Sequence of the target, 5-carboxymethyl-2-hydroxymuconate isomerase from Roseobacteraceae: MPHVVIEYAEAHLGEPAITALMQAAYEVCATSGVMQPEDVKVRAIPLRHLLLQGGAESFVHITLSLLAGRTPEQKEGHAIALRTRLTADFPDIDALSIDIRDMDPAAYKNAFGSGERGDRVLV

Sequence of the starting 84-residue minibinder: MKLFEEMSDEEKYEALKRGIKRIAESNGKTPEEVLEFTKNFLKRFKDDPEVRITFLNALNLIAEKSETAKITDEELEEIKKLLQ

Predicted starting complex, target first:
């Protein structure tokens, strides 16, 4: 159950840019072949206060949380794929970073509705 | 959105050309540098189809917004071999 959390500099990425960034991150996850497109959850957190070095102003940090089971090398490969897409689409972001973290299946549980009657699925 | 594995060989080669060109332009690199990076990435993950297809689909999504890359016939043949 992938969670994509995008922290970004509010002053330097407007609504169209963050909407496009969320969509681009979603698309990489959804075309991975191992994340079901309907399970990918993307959210963005605007940051009003930042302290960055080297004159950097625009900022994006993405945390992708996945159920455990991939090797460190596999996670690196996925992070590189995501970075490749985002730097190509958003070349003007000064500081872009991506971190992939494991979620423990024993500690991560879901409940979600299914169908029009709202049946709850516990997983 | 059309997945990389659903594309014809001709579509795949064109997507790689366009994607490489756009990555190079966006990152201030030459197409040759991006091609070498791509070759090394795919070689590194030759036994990991999950990682390979994630990268190729990401490249195809990039390509949807770019013109065809200028790469040599030799470089194109190397890409073809890596996709086999």
């Amino acid at each position: 159950m992938p969670h994509v959390v995008i922290e970004y500099a509010e002053a330097h990425l407007g609504e169209p840019a963050i909407t496009a960034l969320m969509q681009a991150a979603y698309e990489v996850c959804a075309t991975s072949g191992v994340m079901q497109p309907e399970d990918v959850k993307v959210r963005a957190i605007p940051l009003r206060h930042l302290l960055l070095q080297g004159g950097a102003e625009s900022f994006v940090h993405i945390t992708l949380s996945l159920l455990a089971g991939r090797t460190p090398e596999q996670k690196e490969g996925h992070a590189i794929a995501l970075r490749t897409r985002l730097t190509a689409d958003f070349p003007d972001i000064d500081a872009l970073s991506i971190d992939i973290r494991d979620m423990d299946p024993a500690a991560y549980k879901n409940a979600f509705g299914s169908g029009e009657r709202g049946d709850r699925v516990l997983v | 959105m059309k997945l990389f594995e659903e594309m014809s060989d001709e579509e795949k080669y064109e997507a790689l050309k366009r994607g490489i060109k756009r990555i190079a332009e966006s990152n201030g690199k030459t197409p040759e540098e991006v091609l070498e990076f791509t070759k090394n990435f795919l070689k590194r993950f030759k036994d990991d189809p999950e990682v390979r297809i994630t990268f190729l689909n990401a490249l195809n999504l990039i390509a949807e917004k770019s013109e065809t890359a200028k790469i040599t016939d030799e470089e194109l043949e190397e890409i073809k071999k890596l996709l086999q």

The site was built from two target helices, spanning roughly Y26 to T31 and E73 to D89, and the adjoining loop residues S32, G33, V34 and P91. Small and nonpolar side chains such as G77, I80, A81 and A88 lay among charged ones such as E27, E73, E76, R85 and D89. The binder met this surface with three helices and neighboring loops.

All structures and effects on binding described here came from computational prediction, not from laboratory measurement. Mutations were made in the binder, each round starting from the best design so far.

## Round 1: R22K

With R22K, engagement of the target was predicted to be enhanced. In binder helix 1, R22 had formed a salt bridge with target D89, whereas lysine only grazed target A88. That bridge was evidently dispensable, although the contacts did not explain the gain. R22K was carried forward.

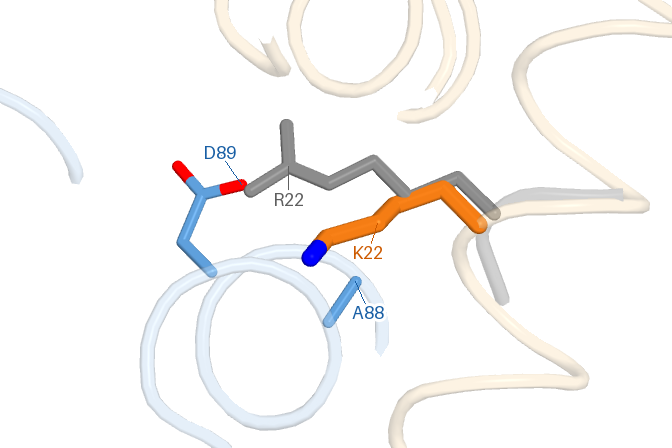
R22K near target A88 and D89, with the old side chain in gray, the new one in orange and target residues in blue. Each close-up shows one of several predicted models, with close polar atoms joined by dashes; the text counts only contacts that most of the models share.

## Round 2: L3V+R44E+L61R+K65R

L3V+R44E+L61R+K65R yielded a binder predicted to grip far less firmly than the best design so far, with no reliable placement on the target. Binder R44 had paired with target E73 and E76, which a glutamate would tend to repel. Arginines at 61 and 65 would crowd positive charge around target R85, and L3V shortened a side chain resting on target T31. The individual effects could not be separated.

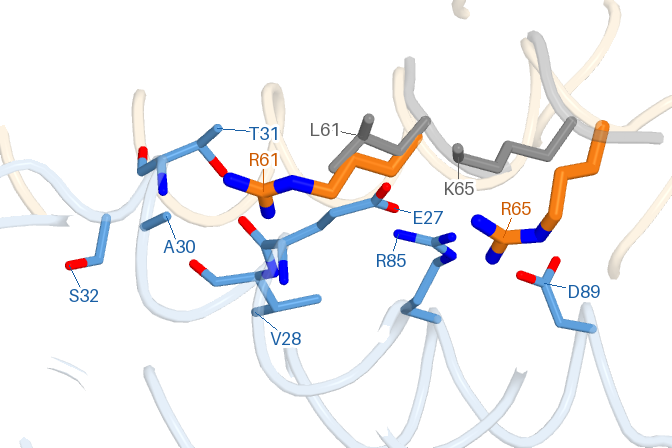
L61R and K65R laid onto the earlier pose, near target E27, T31, R85 and D89.

## Round 3: S26H+R44Q+F45E+L61E

Predicted engagement by the S26H+R44Q+F45E+L61E variant waned sharply, and its position became uncertain. The mutations removed the serine that hydrogen-bonded to the backbone of target A88 and the charge that paired with target E73 and E76. They also put acids where binder F45 and L61 had touched target E73 and E27, so repulsion may have contributed.

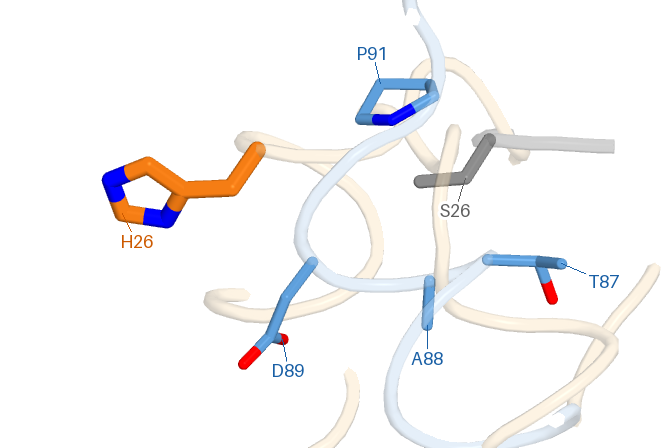
S26H laid onto the earlier pose, near target T87, A88, D89 and P91.

## Round 4: E5Q

When the binder took on E5Q, its modelled engagement was essentially preserved. Neither residue at this N-terminal loop position made lasting contact with the target, consistent with the charge mattering little. The mutation was not kept.

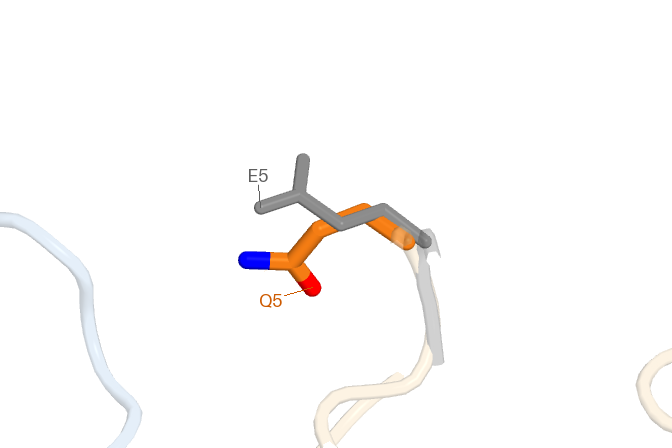
E5Q, with no target residue close enough to be drawn.

## Round 5: I23K+N27Q+F55H+N57L

I23K+N27Q+F55H+N57L gave a much looser predicted grip and no dependable pose. Binder I23 and F55 had covered target T84, with F55 also reaching A81, and more polar replacements probably suited this patch poorly. Leucine could not reproduce the hydrogen bond from binder N57 to the backbone of target T31. Binder N27 had made only glancing contact.

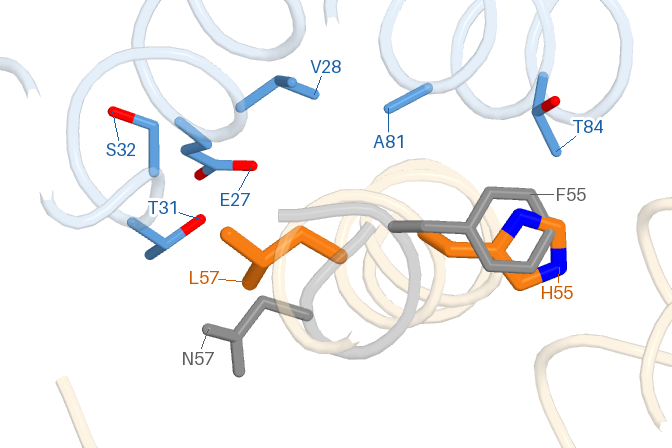
F55H and N57L laid onto the earlier pose, near target T31, S32, A81 and T84.

## Round 6: I53N

Computed engagement by the I53N variant persisted almost unchanged. In binder helix 3, I53 had only brushed target T31 and S32, and asparagine made no persistent contact, suggesting a peripheral position. The mutation was not adopted.

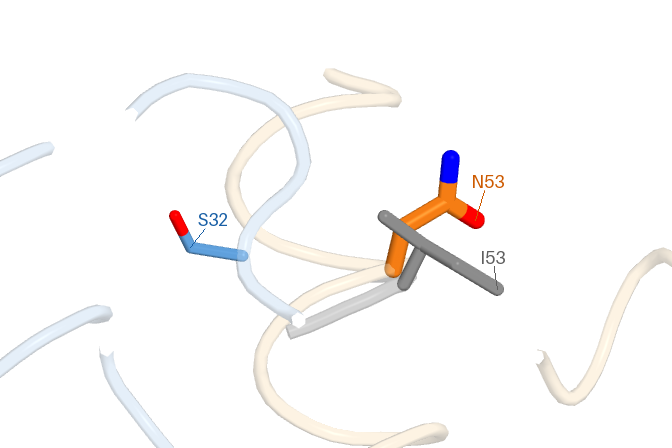
I53N near target S32.

## Round 7: N27A+E50Q+T54Q+I62K

With N27A+E50Q+T54Q+I62K, engagement was predicted to be severely impaired, and the complex could not be modelled with confidence. Binder T54 had hydrogen-bonded to target H78 and the S32 backbone, a geometry the longer glutamine might not match. I62K placed a positive charge against target R85. Binder N27 and E50 had held fewer contacts, but no single cause was isolated.

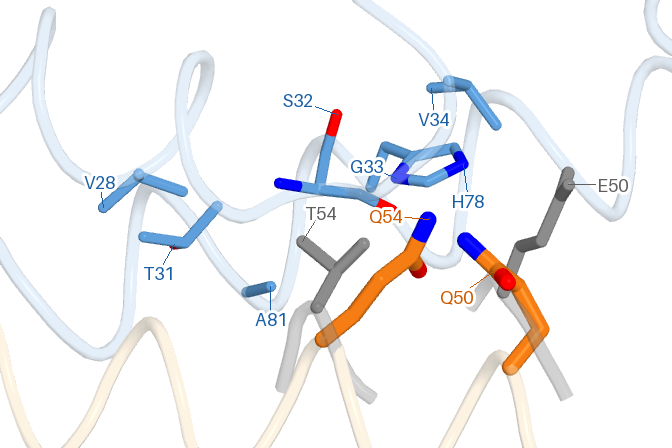
T54Q and E50Q laid onto the earlier pose, near target S32, G33, V34 and H78.

## Round 8: S26M

S26M yielded a binder expected to grip less firmly than the best design so far. Methionine still lay against target A88 and P91 but lost serine's hydrogen bond to the A88 backbone, and binder R44 lost its salt bridge to target E73. The small hydroxyl-bearing side chain apparently served this edge of the site better than nonpolar bulk.

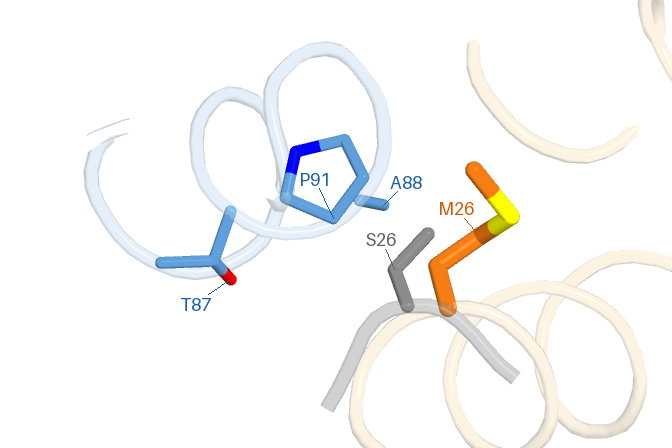
S26M near target T87, A88 and P91.

## Round 9: F41V+R44F+F55Y+K65Q

Modelled engagement by the F41V+R44F+F55Y+K65Q variant fell steeply, leaving no trustworthy pose. F41V shrank the side chain covering target G77 and I80, R44F removed the partner of target E73 and E76, and F55Y added a hydroxyl near target A81 and T84. Any relief of repulsion between binder K65 and target R85 did not compensate.

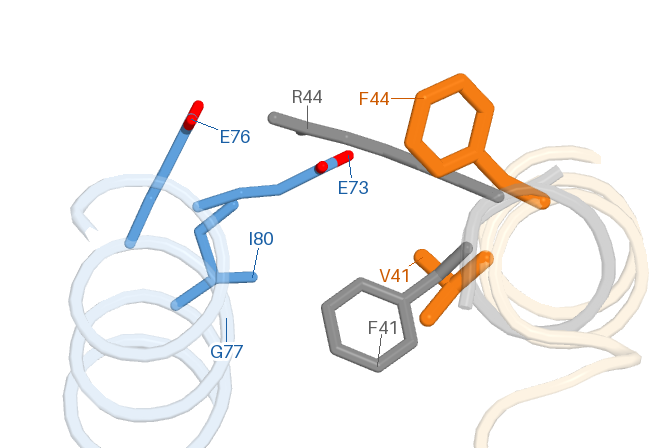
R44F and F41V laid onto the earlier pose, near target E73, E76, G77 and I80.

## Round 10: L61Q

When the binder took on L61Q, its predicted engagement was enhanced. In helix 3, leucine had rested against target E27 and R85. Glutamine kept those contacts and added hydrogen bonds to target T31, R85 and the E27 backbone, while binder T54 gained contact with target A81. A neutral amide can both donate and accept hydrogen bonds, which probably suited these polar surroundings. L61Q was carried forward alongside R22K.

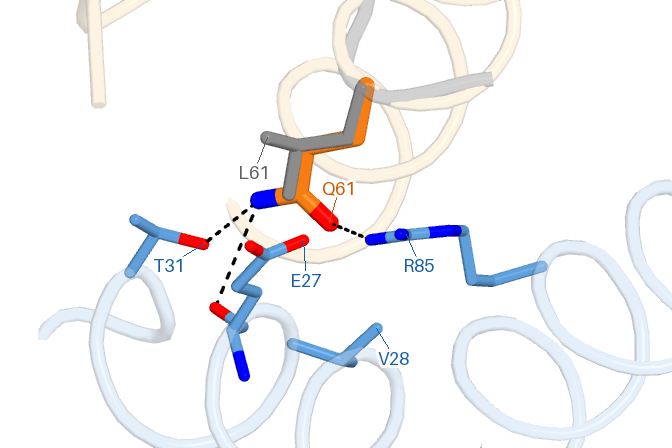
L61Q near target E27, V28, T31 and R85.

## Round 11: D9K

D9K produced a binder predicted to grip about as firmly as the best design so far. Neither side chain at this helix 1 position engaged the target steadily, which may explain why charge reversal was tolerated. The mutation was not kept.

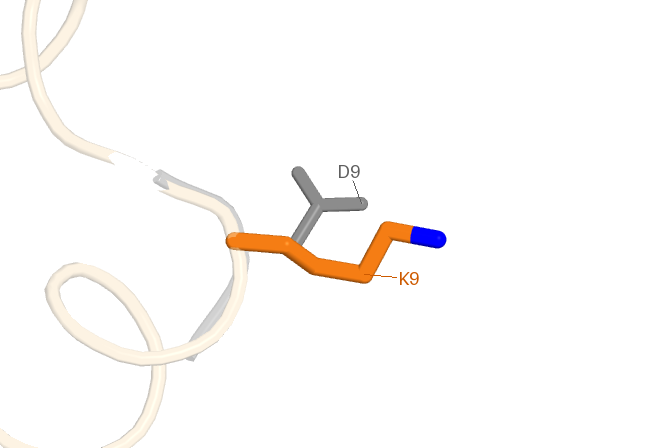
D9K, with no target residue close enough to be drawn.

## Round 12: Q61P

Computed engagement by the Q61P variant waned greatly. Proline still touched target R85 but lost all of glutamine's hydrogen bonds. Binder V51 and T54 also lost contact with target H78 and A81, respectively, although binder E50 gained a salt bridge to target R70. Proline lacks a backbone amide hydrogen and may have distorted helix 3.

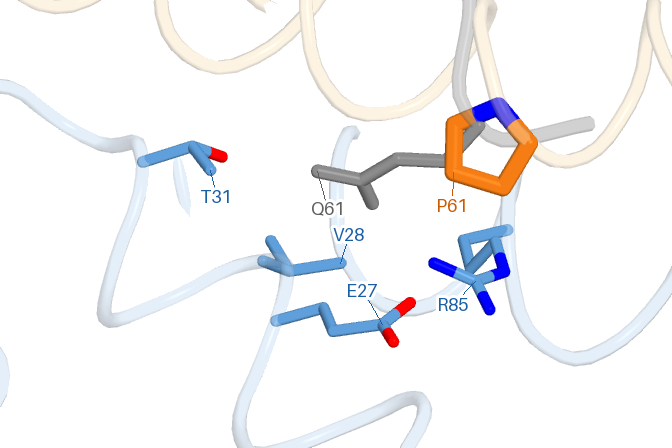
Q61P near target E27, V28, T31 and R85.

## Round 13: I23L+S26G+A58Q+Q61D

With I23L+S26G+A58Q+Q61D, predicted engagement was heavily impaired, and no well-defined arrangement emerged. S26G removed the hydroxyl serving target A88, and Q61D put a shorter, acidic side chain near target E27. Glutamine may also have been too large where binder A58 had grazed target V28, A81 and R85. The role of I23L, beside target T84, remained unresolved.

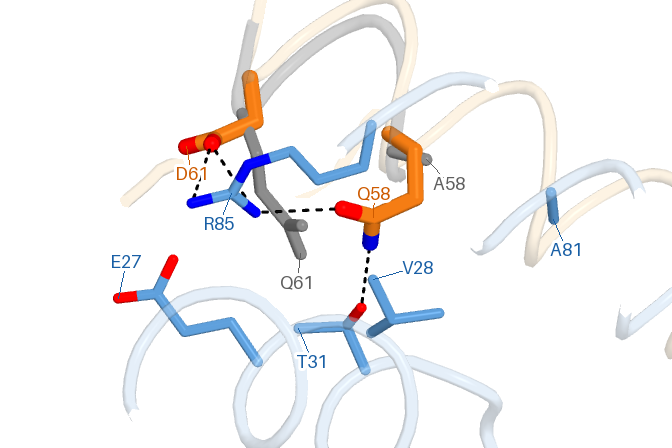
Q61D and A58Q near target E27, V28, T31, A81 and R85.

## Round 14: F37M+F45Y+E50L+K65I

F37M+F45Y+E50L+K65I yielded a weaker predicted grip. Binder Y45 added hydrogen bonds to the backbone of target E73 and G77, L50 reached target G33 as well as V34, and I65 removed a like charge near target R85. However, M37 lost phenylalanine's contact with target I80, binder V51 lost contact with target H78, and binder T54 lost its H78 hydrogen bond and A81 contact. These losses appeared to outweigh the gains, though none could be assigned the blame alone.

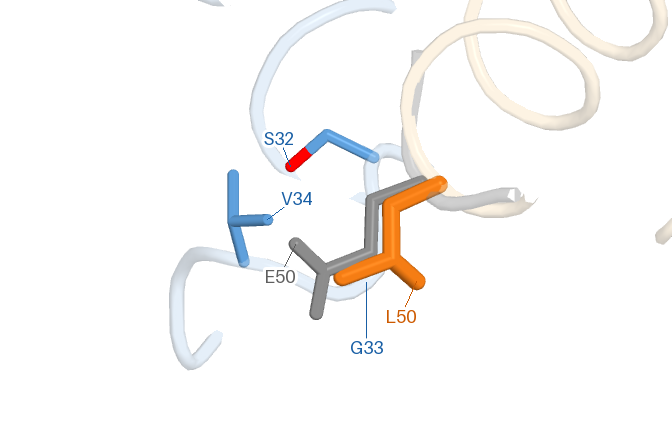
E50L near target S32, G33 and V34.

## Round 15: V51A

Predicted engagement by the V51A variant declined. In helix 3, valine had fitted against target Q74, G77 and H78, whereas alanine only skimmed G77. Hydrogen bonds from binder D48 to target Q74 and from binder T54 to target H78 disappeared, although binder A58 settled against target A81. Valine's bulk probably helped position its polar neighbors.

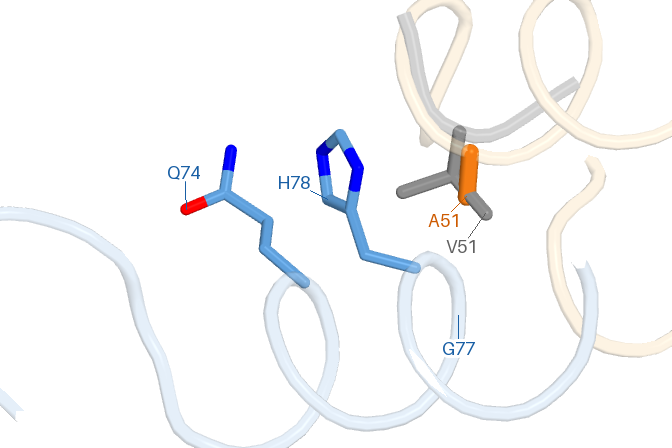
V51A near target Q74, G77 and H78.

## Round 16: I62F

When the binder took on I62F, its modelled engagement was drastically impaired, and it could no longer be placed reliably. Isoleucine in helix 3 had nestled against target T84, R85 and A88. Phenylalanine is also hydrophobic, so its larger, rigid ring was the likely problem.

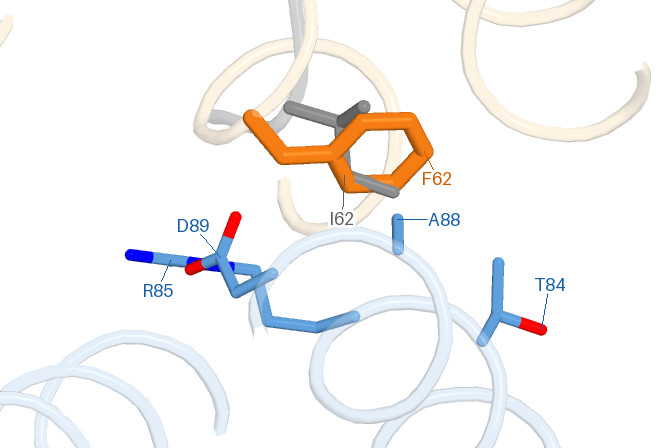
I62F near target T84, R85, A88 and D89.

## Round 17: F41Y

F41Y gave a binder expected to grip far less firmly. In helix 2, tyrosine kept phenylalanine's contact with target I80 but lost G77. Binder F37 and F45 lost contact with target I80 and G77, respectively, and binder D48 lost its hydrogen bond to target Q74, while binder K22 gained contact with target A88. The added hydroxyl may have found no room on this close-fitting surface.

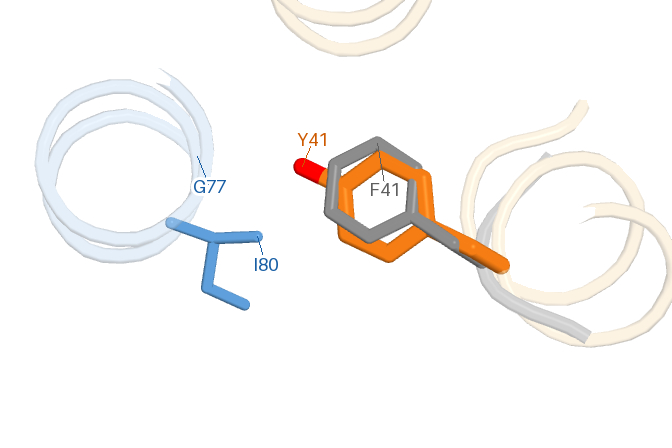
F41Y near target G77 and I80.

## Round 18: M7L+G19A+L35I+K70D

Computed engagement by the M7L+G19A+L35I+K70D variant intensified. None of these positions contacted the target steadily before or after mutation. Binder K22 moved against target A88, but it had also done so with F41Y, so the contacts offered little explanation. G19A might have stabilized helix 1, since alanine favors helices more than glycine, but its contribution was not isolated. All four mutations were kept.

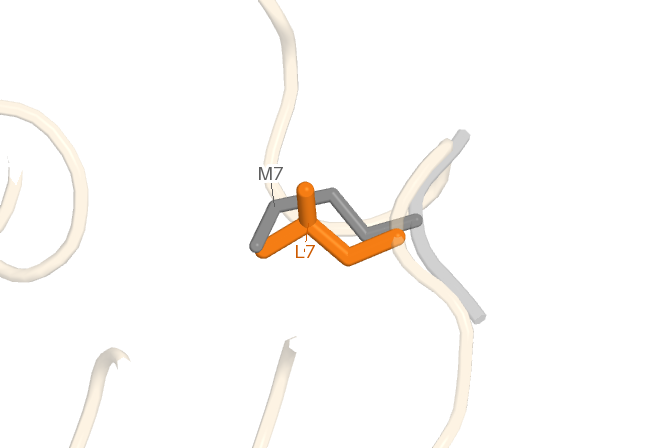
M7L, with no target residue close enough to be drawn.

## Final design and target preferences

The best design overall carried M7L+G19A+R22K+L35I+L61Q+K70D and was predicted to bind far better than the starting design, with a confidently modelled interface.

Its sequence was: MKLFEELSDEEKYEALKRAIKKIAESNGKTPEEVIEFTKNFLKRFKDDPEVRITFLNALNQIAEKSETADITDEELEEIKKLLQ

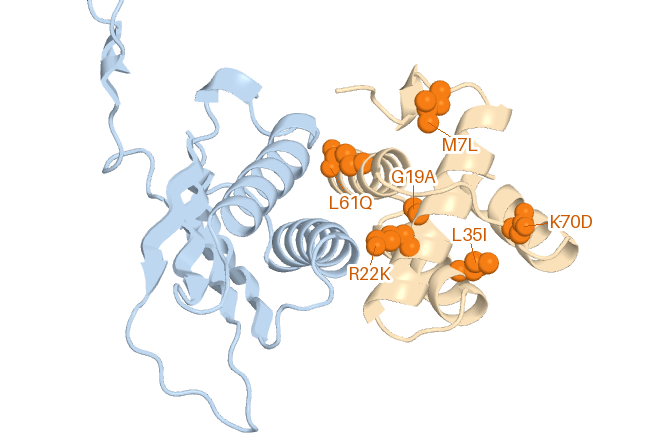
The final complex, with the target in pale blue, the binder in pale orange and side chains differing from the start as orange spheres.

The predictions favored closely fitted nonpolar side chains along the target helix bearing G77, I80 and T84: phenylalanine at binder position 41, valine at 51 and isoleucine at 62. They also favored polar anchors, namely serine at 26 for the target A88 backbone and glutamine at 61 for target E27, T31 and R85. Lysine was preferred to arginine at 22, for unclear reasons.

Binder I23, F37, F45 and F55 extended the nonpolar surface, R44 paired with target E73 and E76, and T54 and N57 hydrogen-bonded to target S32 and T31, respectively. These residues were changed only in combinations, so their individual importance was less certain. Positions 5, 9 and 53 tolerated the substitutions tried.

The predictions disfavored enlarging binder residues 26 or 62, adding a hydroxyl at 41, shrinking 51 and placing proline at 61. More tentatively, they argued against introducing like charges beside target E27, E73, E76 or R85.